# Antibody Fv variants against a DUF4314 domain-containing protein

The target is a DUF4314 domain-containing protein from the Terrabacteria group.

Target sequence: MLKPGTWVKLIHMSDPYAPVPAGTYGIVTFIDSMGTAHVAWENGSSLGLIPGEDEFEIVADLAEIQGKSTG

Starting Fv, with heavy (HC) and light (LC) chains each numbered sequentially: VH: QVQLVQSGAEVKKPGASVKVSCKASGYLFAYWIMHWVRQAPGQGLEWMGYIMPKINNIKYNEKFKGKATMTSDTSASTAYMELSSLRSDDTAVYYCARYLVGTISFDYWGQGTTVTVSS VL: DIVMTQSPSTLSASVGDRVTITCKASQSVSDDLAWYQQKPGKAPKLLISDASTLQSGVPSRFSGSGSGTEFTLTISSLQPDDFATYFCQQYADPTLTFGQGTKLEIK

Structure prediction before any mutation:
Amino acid sequence: MLKPGTWVKLIHMSDPYAPVPAGTYGIVTFIDSMGTAHVAWENGSSLGLIPGEDEFEIVADLAEIQGKSTG
Amino acid sequence: QVQLVQSGAEVKKPGASVKVSCKASGYLFAYWIMHWVRQAPGQGLEWMGYIMPKINNIKYNEKFKGKATMTSDTSASTAYMELSSLRSDDTAVYYCARYLVGTISFDYWGQGTTVTVSS
Amino acid sequence: DIVMTQSPSTLSASVGDRVTITCKASQSVSDDLAWYQQKPGKAPKLLISDASTLQSGVPSRFSGSGSGTEFTLTISSLQPDDFATYFCQQYADPTLTFGQGTKLEIK
């Protein structure tokens, strides 16, 4: 279950308009009343994760995203 | 242990600007959202917004858009908030705060920076 | 914005008293509510998160209850260290808001 402050890695996003690319990391900033996780993505997007529609992994070890190039 | 240490008190005239710093230690600064909260004299607390340093993602409370500018320097583990075009009603104590994982409540606070705006 | 309204604004009480402080939200915040204690010249201290979860190191005489729009903070037997100002805060909305505060004074 996603919670505020959790890092995620996107696997697949259903949004057809300017979707976040697979493999992008982000941090959950807020969970709304519909259960949508609001995410600040590394690519600058703020598109939400929709339960049952988007595929993602929870990042258990921050070492996975440390040292990753942002360019 | 987590610590947030803020810059010292500032006295400014109306129309000036001020930049408050918040130096973090004891955790991975770049990977945690940092919030800013103010408290005017004798009043309650107002949330101003946050910055996520790693990705430079910033959200402002609409009340403070155009007034506050949040930045960070990950190499110095320091968050900054600049207030522009100061007015007397910007007089307040300004806090940085880090959230409690799993909530958006704040378990670590800086000591506060008093900004006084007087003619 | 969700308006958080505390009552009473000021409360006078004696050591050993049981006190309650109420926080009302202008719309449901579910359980997404925190309580803070603040002493003069100091930053707020988190007491309770998620309406009722007591933070580590906070004395067991503090408790929180409620859900939705009405919440209470209870101190079962006041100690001298408890005279302070108390704030509630909701995080059900992206714009975080605090109650106006309740000042707890010695009688």

All structures and outcomes here come from computed predictions, not from measurements.

## HC Y31W with LC Y91T

HC Y31, in CDR-H1, lies against target W7, I65 and Q66, and its backbone hydrogen-bonds to W7. LC Y91, in CDR-L3, only grazes target F30. The variant is predicted to bind worse, so the starting design remains the template. The complex cannot be modelled reliably, which leaves no contacts to explain the loss.

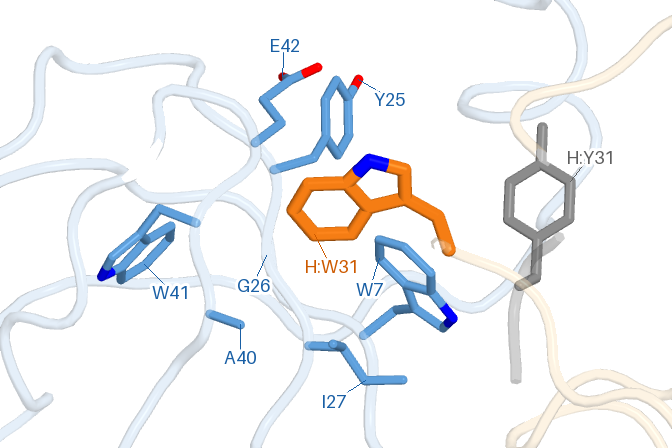
HC Y31W, with the old side chain in gray, the new one in orange, and target residues including W7, I27 and E42 in blue. In every panel, a dashed line is a polar contact in that particular model; the description keeps to bonds found in a majority of the models.

## HC M52L/I104T

HC M52, in CDR-H2, rests on target W7 and I27, while HC I104, in CDR-H3, meets target P4. Computed binding goes down sharply, and no trustworthy pose emerges. Both mutations alter hydrophobic contact residues, so either leucine's shape or threonine's polarity could be responsible.

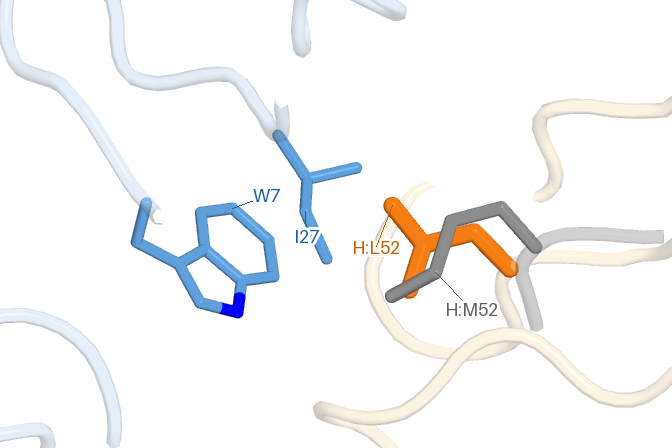
HC M52L beside target W7 and I27.

## HC I55L

HC I55, in CDR-H2, contacts target A40, W41 and E42. With leucine, predicted affinity increases, and this variant becomes the template. HC L55 keeps target A40 and E42 but trades W41 for W7. The two side chains are isomers, so the gain probably comes from shape: branching one carbon farther out may bring a methyl group against that indole ring.

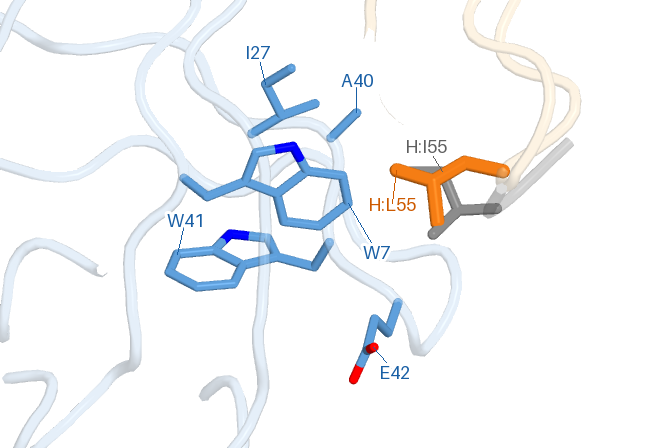
HC I55L among target W7, I27, A40, W41 and E42.

## HC I33H/V101S

In the template, HC I33 of CDR-H1 covers target I27 and T29, and HC V101 of CDR-H3 brushes target P4 and G5. The pair is disfavored by the calculation. Histidine retains only I27 and serine only a faint touch on P4, although HC Y31 picks up target L62. A polar ring may suit this strand less well than an aliphatic side chain, but the serine could also contribute.

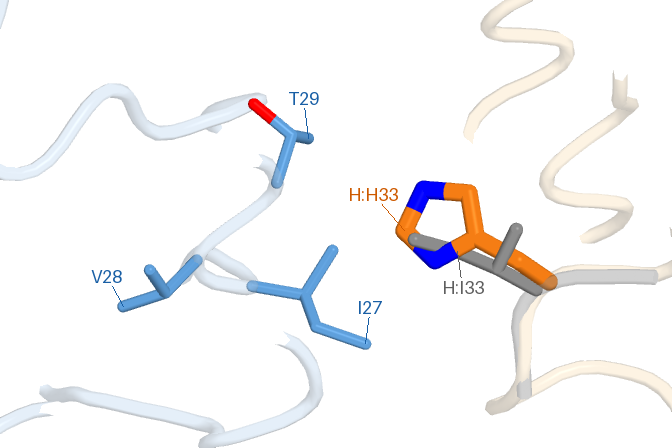
HC I33H next to target I27, V28 and T29.

## HC Y31T

This mutation removes the ring from HC Y31, which contacts target W7, I65 and Q66. It is predicted to be neutral, and the template keeps tyrosine. Threonine reaches the same residues and preserves the backbone hydrogen bond to W7, while HC K54 gains contact with target I65. The ring appears dispensable, perhaps partly because that bond comes from the main chain.

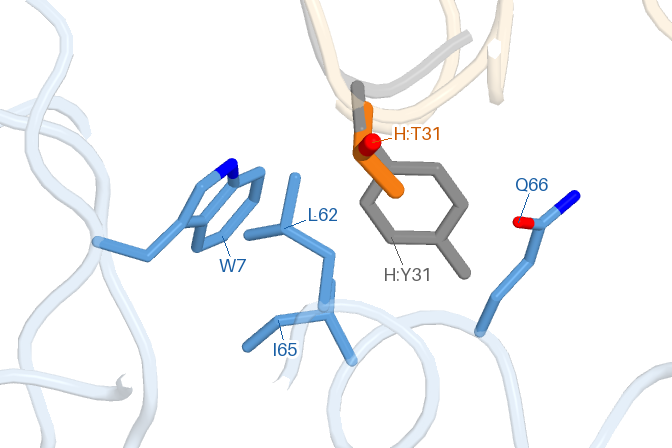
HC Y31T with target W7, L62, I65 and Q66.

## HC Y99W/T103S

Both positions are in CDR-H3. HC Y99 sits against target G5 and hydrogen-bonds to its backbone, and HC T103 just reaches target P4. Predicted affinity decreases. Tryptophan still contacts G5 but makes no hydrogen bond, while serine stays as marginal as threonine. The bulkier ring may fit poorly against the target backbone, though its effect is not isolated.

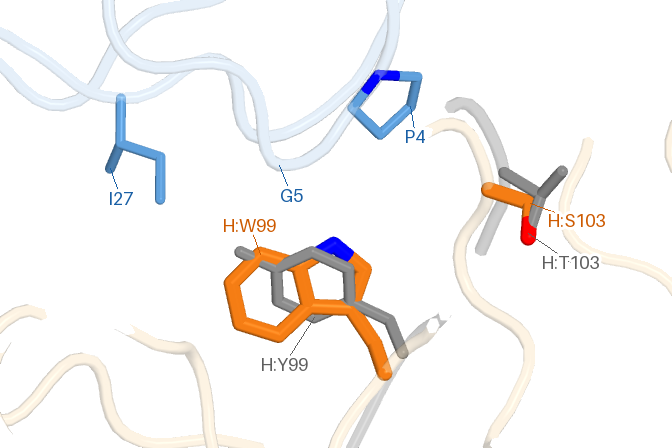
HC Y99W/T103S near target P4, G5 and I27.

## HC N57T/I104E with LC P94F

HC N57, in CDR-H2, touches target A40, and HC I104 spans target P4 and F30. LC P94, in CDR-L3, also meets F30. The combination is predicted to be deleterious. Threonine and phenylalanine keep their positions' partners, but glutamate holds only P4. Placing a charge beside two nonpolar rings is a plausible cost, although the other mutations may share the blame.

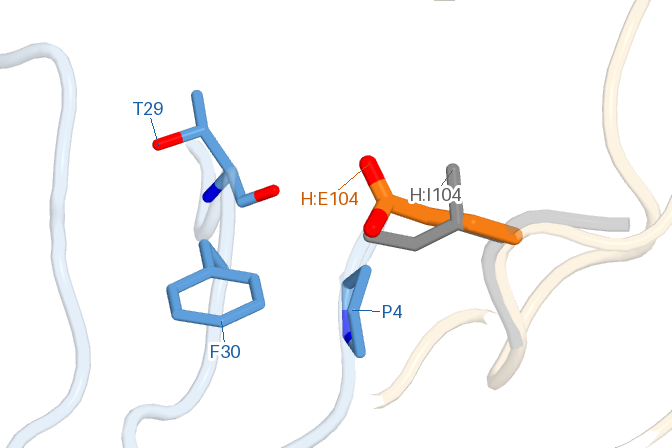
HC I104E beside target P4, T29 and F30.

## HC V101I with LC Y91N

HC V101 skims target P4 and G5, and LC Y91 skims target F30. This variant is predicted to bind much worse. Isoleucine presses on target G5 and L62, while asparagine finds no lasting partner. HC Y99 gains target P4 and LC D50 forms a salt bridge with target K3, but HC I33 loses target T29 and HC I104 loses F30. The binder may be tilting away from the T29 and F30 patch, at a cost the new contacts do not repay.

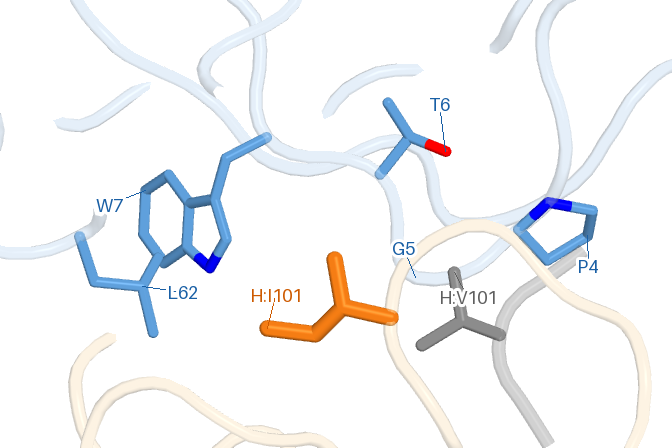
HC V101I with target P4, G5, T6, W7 and L62.

## HC Y31F/G102R

HC Y31 contacts target W7, I65 and Q66, and HC G102, in CDR-H3, shares a main-chain hydrogen bond with target P4. The calculation strongly disfavors the pair and gives no reliable pose. Since HC 31 tolerates threonine, arginine is the likelier culprit. Glycine's lack of a side chain may be what lets the two backbones approach.

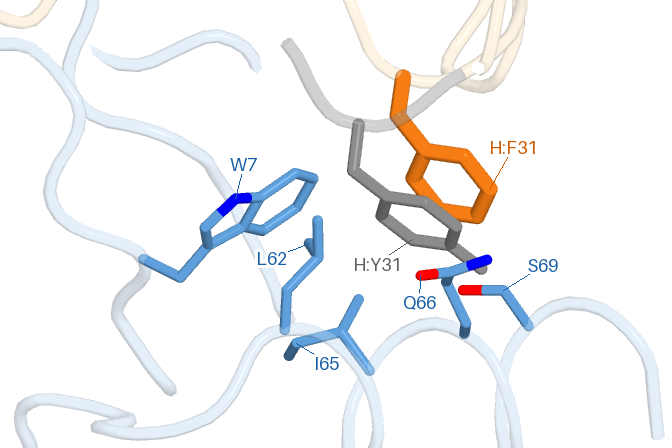
HC Y31F among target W7, L62, I65, Q66 and S69.

## HC Y31W with LC Y91V

These mutations enlarge the HC residue lying on target W7, I65 and Q66 and shrink the LC residue at the edge of target F30. Predicted affinity decreases steeply, and the pose is too uncertain to interpret. Every variant so far that replaces LC Y91 fares badly, so it might support the neighboring loops. It is never changed alone, however, and tryptophan may also be too large for HC 31.

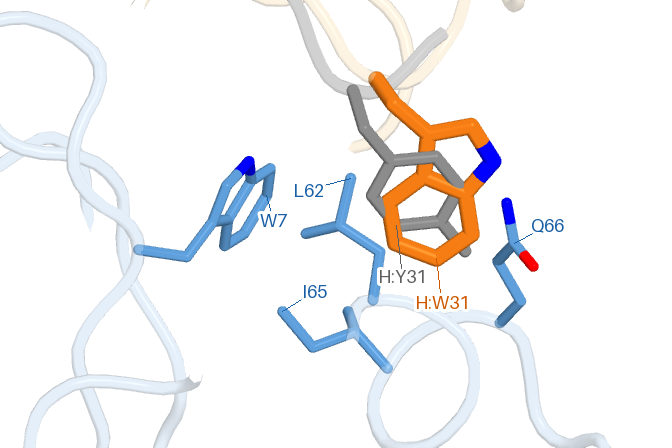
HC Y31W with target W7, L62, I65 and Q66.

## HC V101N with LC A92M

HC V101 has only glancing contact with target P4 and G5, as does LC A92 of CDR-L3 with target F30. Computed binding goes down. The Fv docks differently, with asparagine against target T6, W7 and L62 and hydrogen-bonded to the backbones of W7 and V59. Methionine grazes target K3. These new contacts do not explain the drop, which may reflect a poorer overall fit.

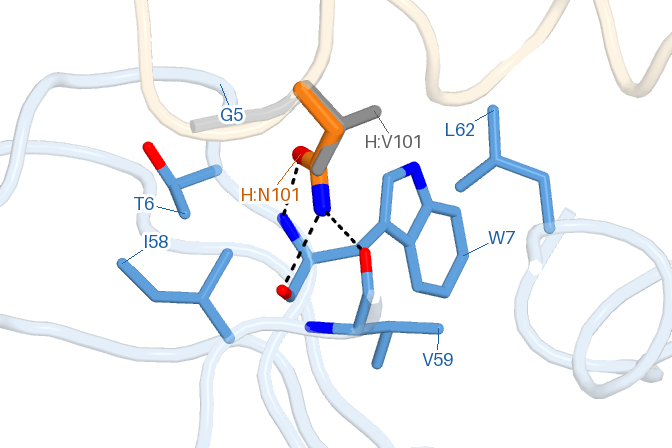
HC V101N near target T6, W7, V59 and L62, with the old binder superimposed on the new pose.

## HC Y99S

HC Y99 lies against target G5 and hydrogen-bonds to its backbone. Serine is predicted to be deleterious here. It makes no consistent contact with the target, probably because its hydroxyl sits on a side chain too short to cross the gap.

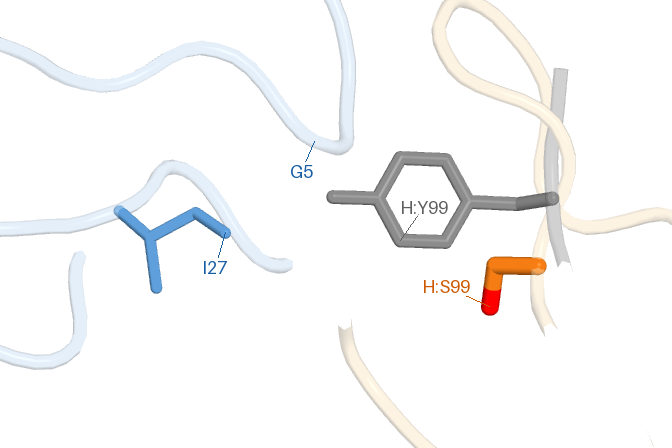
HC Y99S beside target G5 and I27.

## HC Y31F

This mutation removes only the hydroxyl from the tyrosine on target W7, I65 and Q66. Computed binding is essentially unchanged, so the template stays. Phenylalanine keeps those contacts and the backbone hydrogen bond, and adds target L62. The hydroxyl seems unimportant, which points to HC G102R as the cause of the large loss in HC Y31F/G102R.

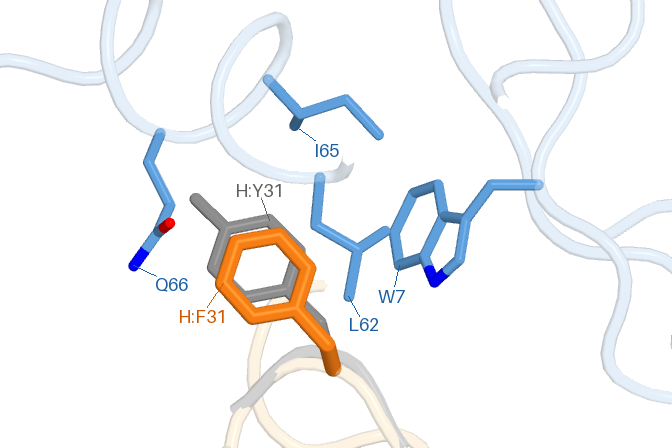
HC Y31F next to target W7, L62, I65 and Q66.

## HC W32Y/M52I

HC W32, in CDR-H1, hardly reaches target L62, and HC M52 rests on target W7 and I27. The variant is predicted to bind better, and both mutations join HC I55L in the template. Tyrosine remains peripheral, and isoleucine contacts I27 alone. Elsewhere, HC Y31 gains target L62 and HC N57 loses target A40. The contacts offer no clear explanation, though either mutation might help the loops settle against the target.

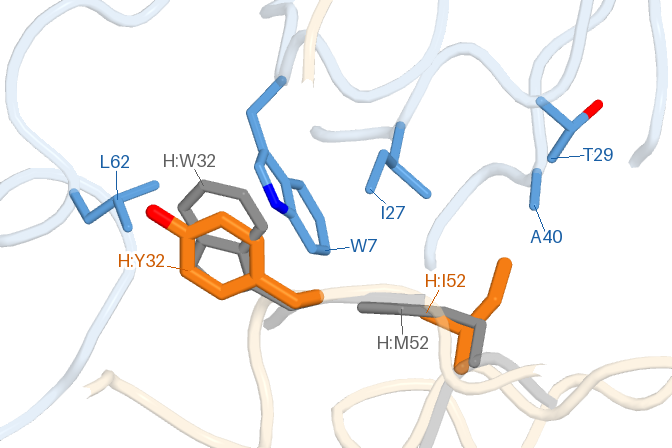
HC W32Y/M52I with target W7, I27, T29, A40 and L62.

## HC L55E/V101L/I104L

HC L55 contacts target W7, A40 and E42, HC V101 brushes target P4 and G5, and HC I104 bridges target P4 and F30. The set is predicted to be strongly deleterious. Glutamate keeps the same neighbors but brings its negative charge close to E42. HC L101 settles on target G5, and HC L104 loses target F30. Repulsion and lost packing probably outweigh a salt bridge gained between HC K54 and target E42.

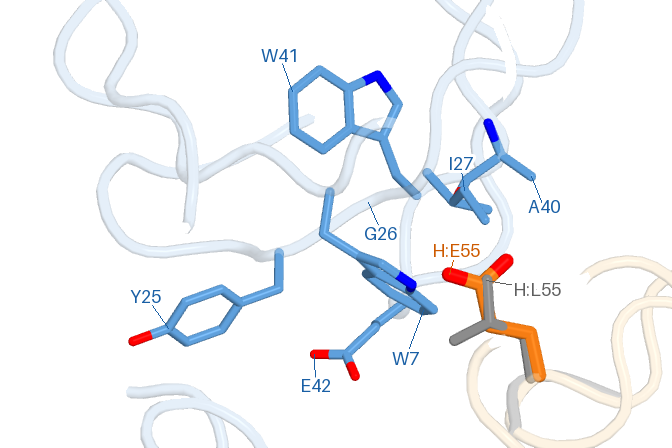
HC L55E among target residues including W7, A40 and E42.

## HC Y99Q with LC D32M/P94E

In this template, HC Y99 contacts target G5 without the earlier hydrogen bond. LC D32, in CDR-L1, has no stable target partner, and LC P94 lies on target F30. The variant is favored by the calculation and becomes the template.

Glutamine only skims target P4 and G5, methionine makes no lasting contact, and glutamate keeps F30. HC N57 regains target A40, while HC I33 loses target T29. These changes do not account for the gain, and no single mutation can be credited.

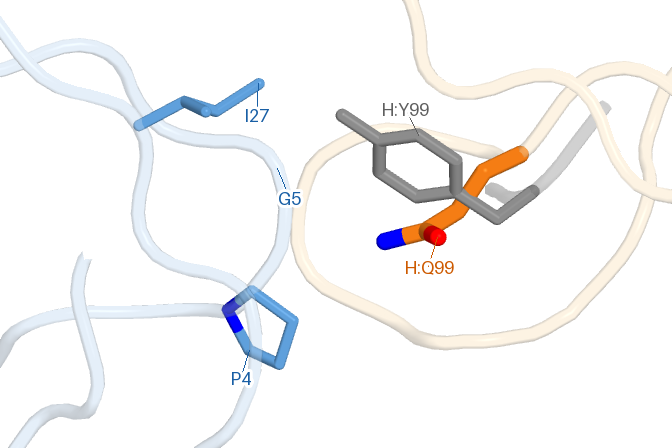
HC Y99Q near target P4, G5 and I27.

## HC Y31L/L55S/G102Y

HC Y31 now touches target W7, L62, I65 and Q66, HC L55 meets target W7, A40 and E42, and HC G102 hydrogen-bonds to the backbone of target P4. Computed binding goes down a long way, so the template is kept.

Leucine retains the backbone bond to target W7 but no longer packs against it, serine holds only E42, and tyrosine loses the bond to P4. HC L28 also lets go of target L62. HC K54 gains contact with target I65 and E42, including a salt bridge to the latter, but this apparently cannot replace the lost packing and hydrogen bond.

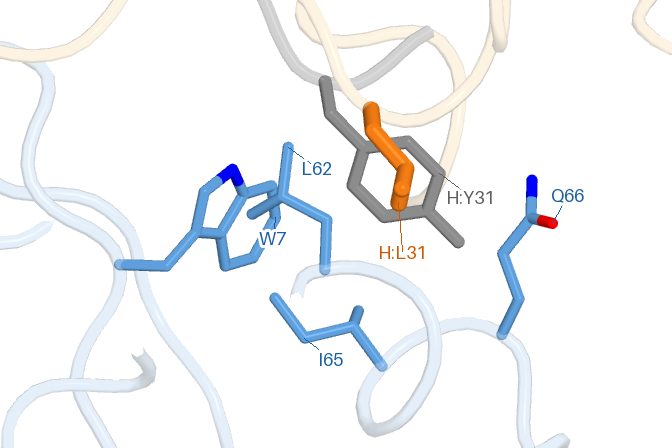
HC Y31L with target W7, L62, I65 and Q66.

## The overall best design

The best variant carries HC W32Y/M52I/I55L/Y99Q and LC D32M/P94E. It is predicted to bind far better than the start, and its interface is modelled with confidence.

Final sequence: VH: QVQLVQSGAEVKKPGASVKVSCKASGYLFAYYIMHWVRQAPGQGLEWMGYIIPKLNNIKYNEKFKGKATMTSDTSASTAYMELSSLRSDDTAVYYCARQLVGTISFDYWGQGTTVTVSS VL: DIVMTQSPSTLSASVGDRVTITCKASQSVSDMLAWYQQKPGKAPKLLISDASTLQSGVPSRFSGSGSGTEFTLTISSLQPDDFATYFCQQYADETLTFGQGTKLEIK

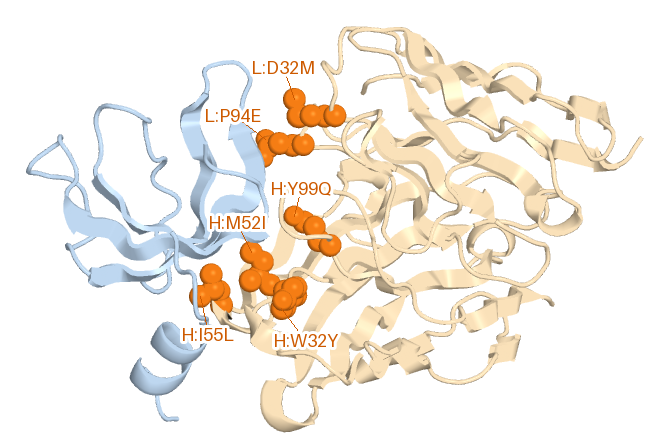
The whole final complex, with the target in pale blue, the binder in pale orange and side chains that differ from the start as orange spheres.

## What this target wants from a binder

The predictions favor aliphatic side chains on the target's strands around W7, I27 and A40, supplied by HC I33, I52 and L55. Leucine at HC 55 has the clearest support, as the only gain from a single mutation. HC 31 adds a backbone hydrogen bond to target W7 and covers the helix at L62, I65 and Q66, with tyrosine, phenylalanine and threonine faring about equally.

Around target P4 and F30, the calculation favors glycine at HC 102 for its backbone bond and isoleucine at HC 104 for packing. Proline or glutamate at LC 94 can lie against target F30. HC 99 does better with tyrosine than serine, while glutamine there is favored in combination with LC D32M/P94E.

The predictions argue against bulky residues at HC 102, acidic or small polar residues at HC 55, and polar ones at HC 33 or 104. Variants with tryptophan at HC 31 or 99, or with replacements of HC V101 or LC Y91, are also disfavored. These warnings all come from combined mutations, so each is tentative. Finally, new salt bridges do not rescue computed binding in any variant that gains one while giving up hydrophobic contacts.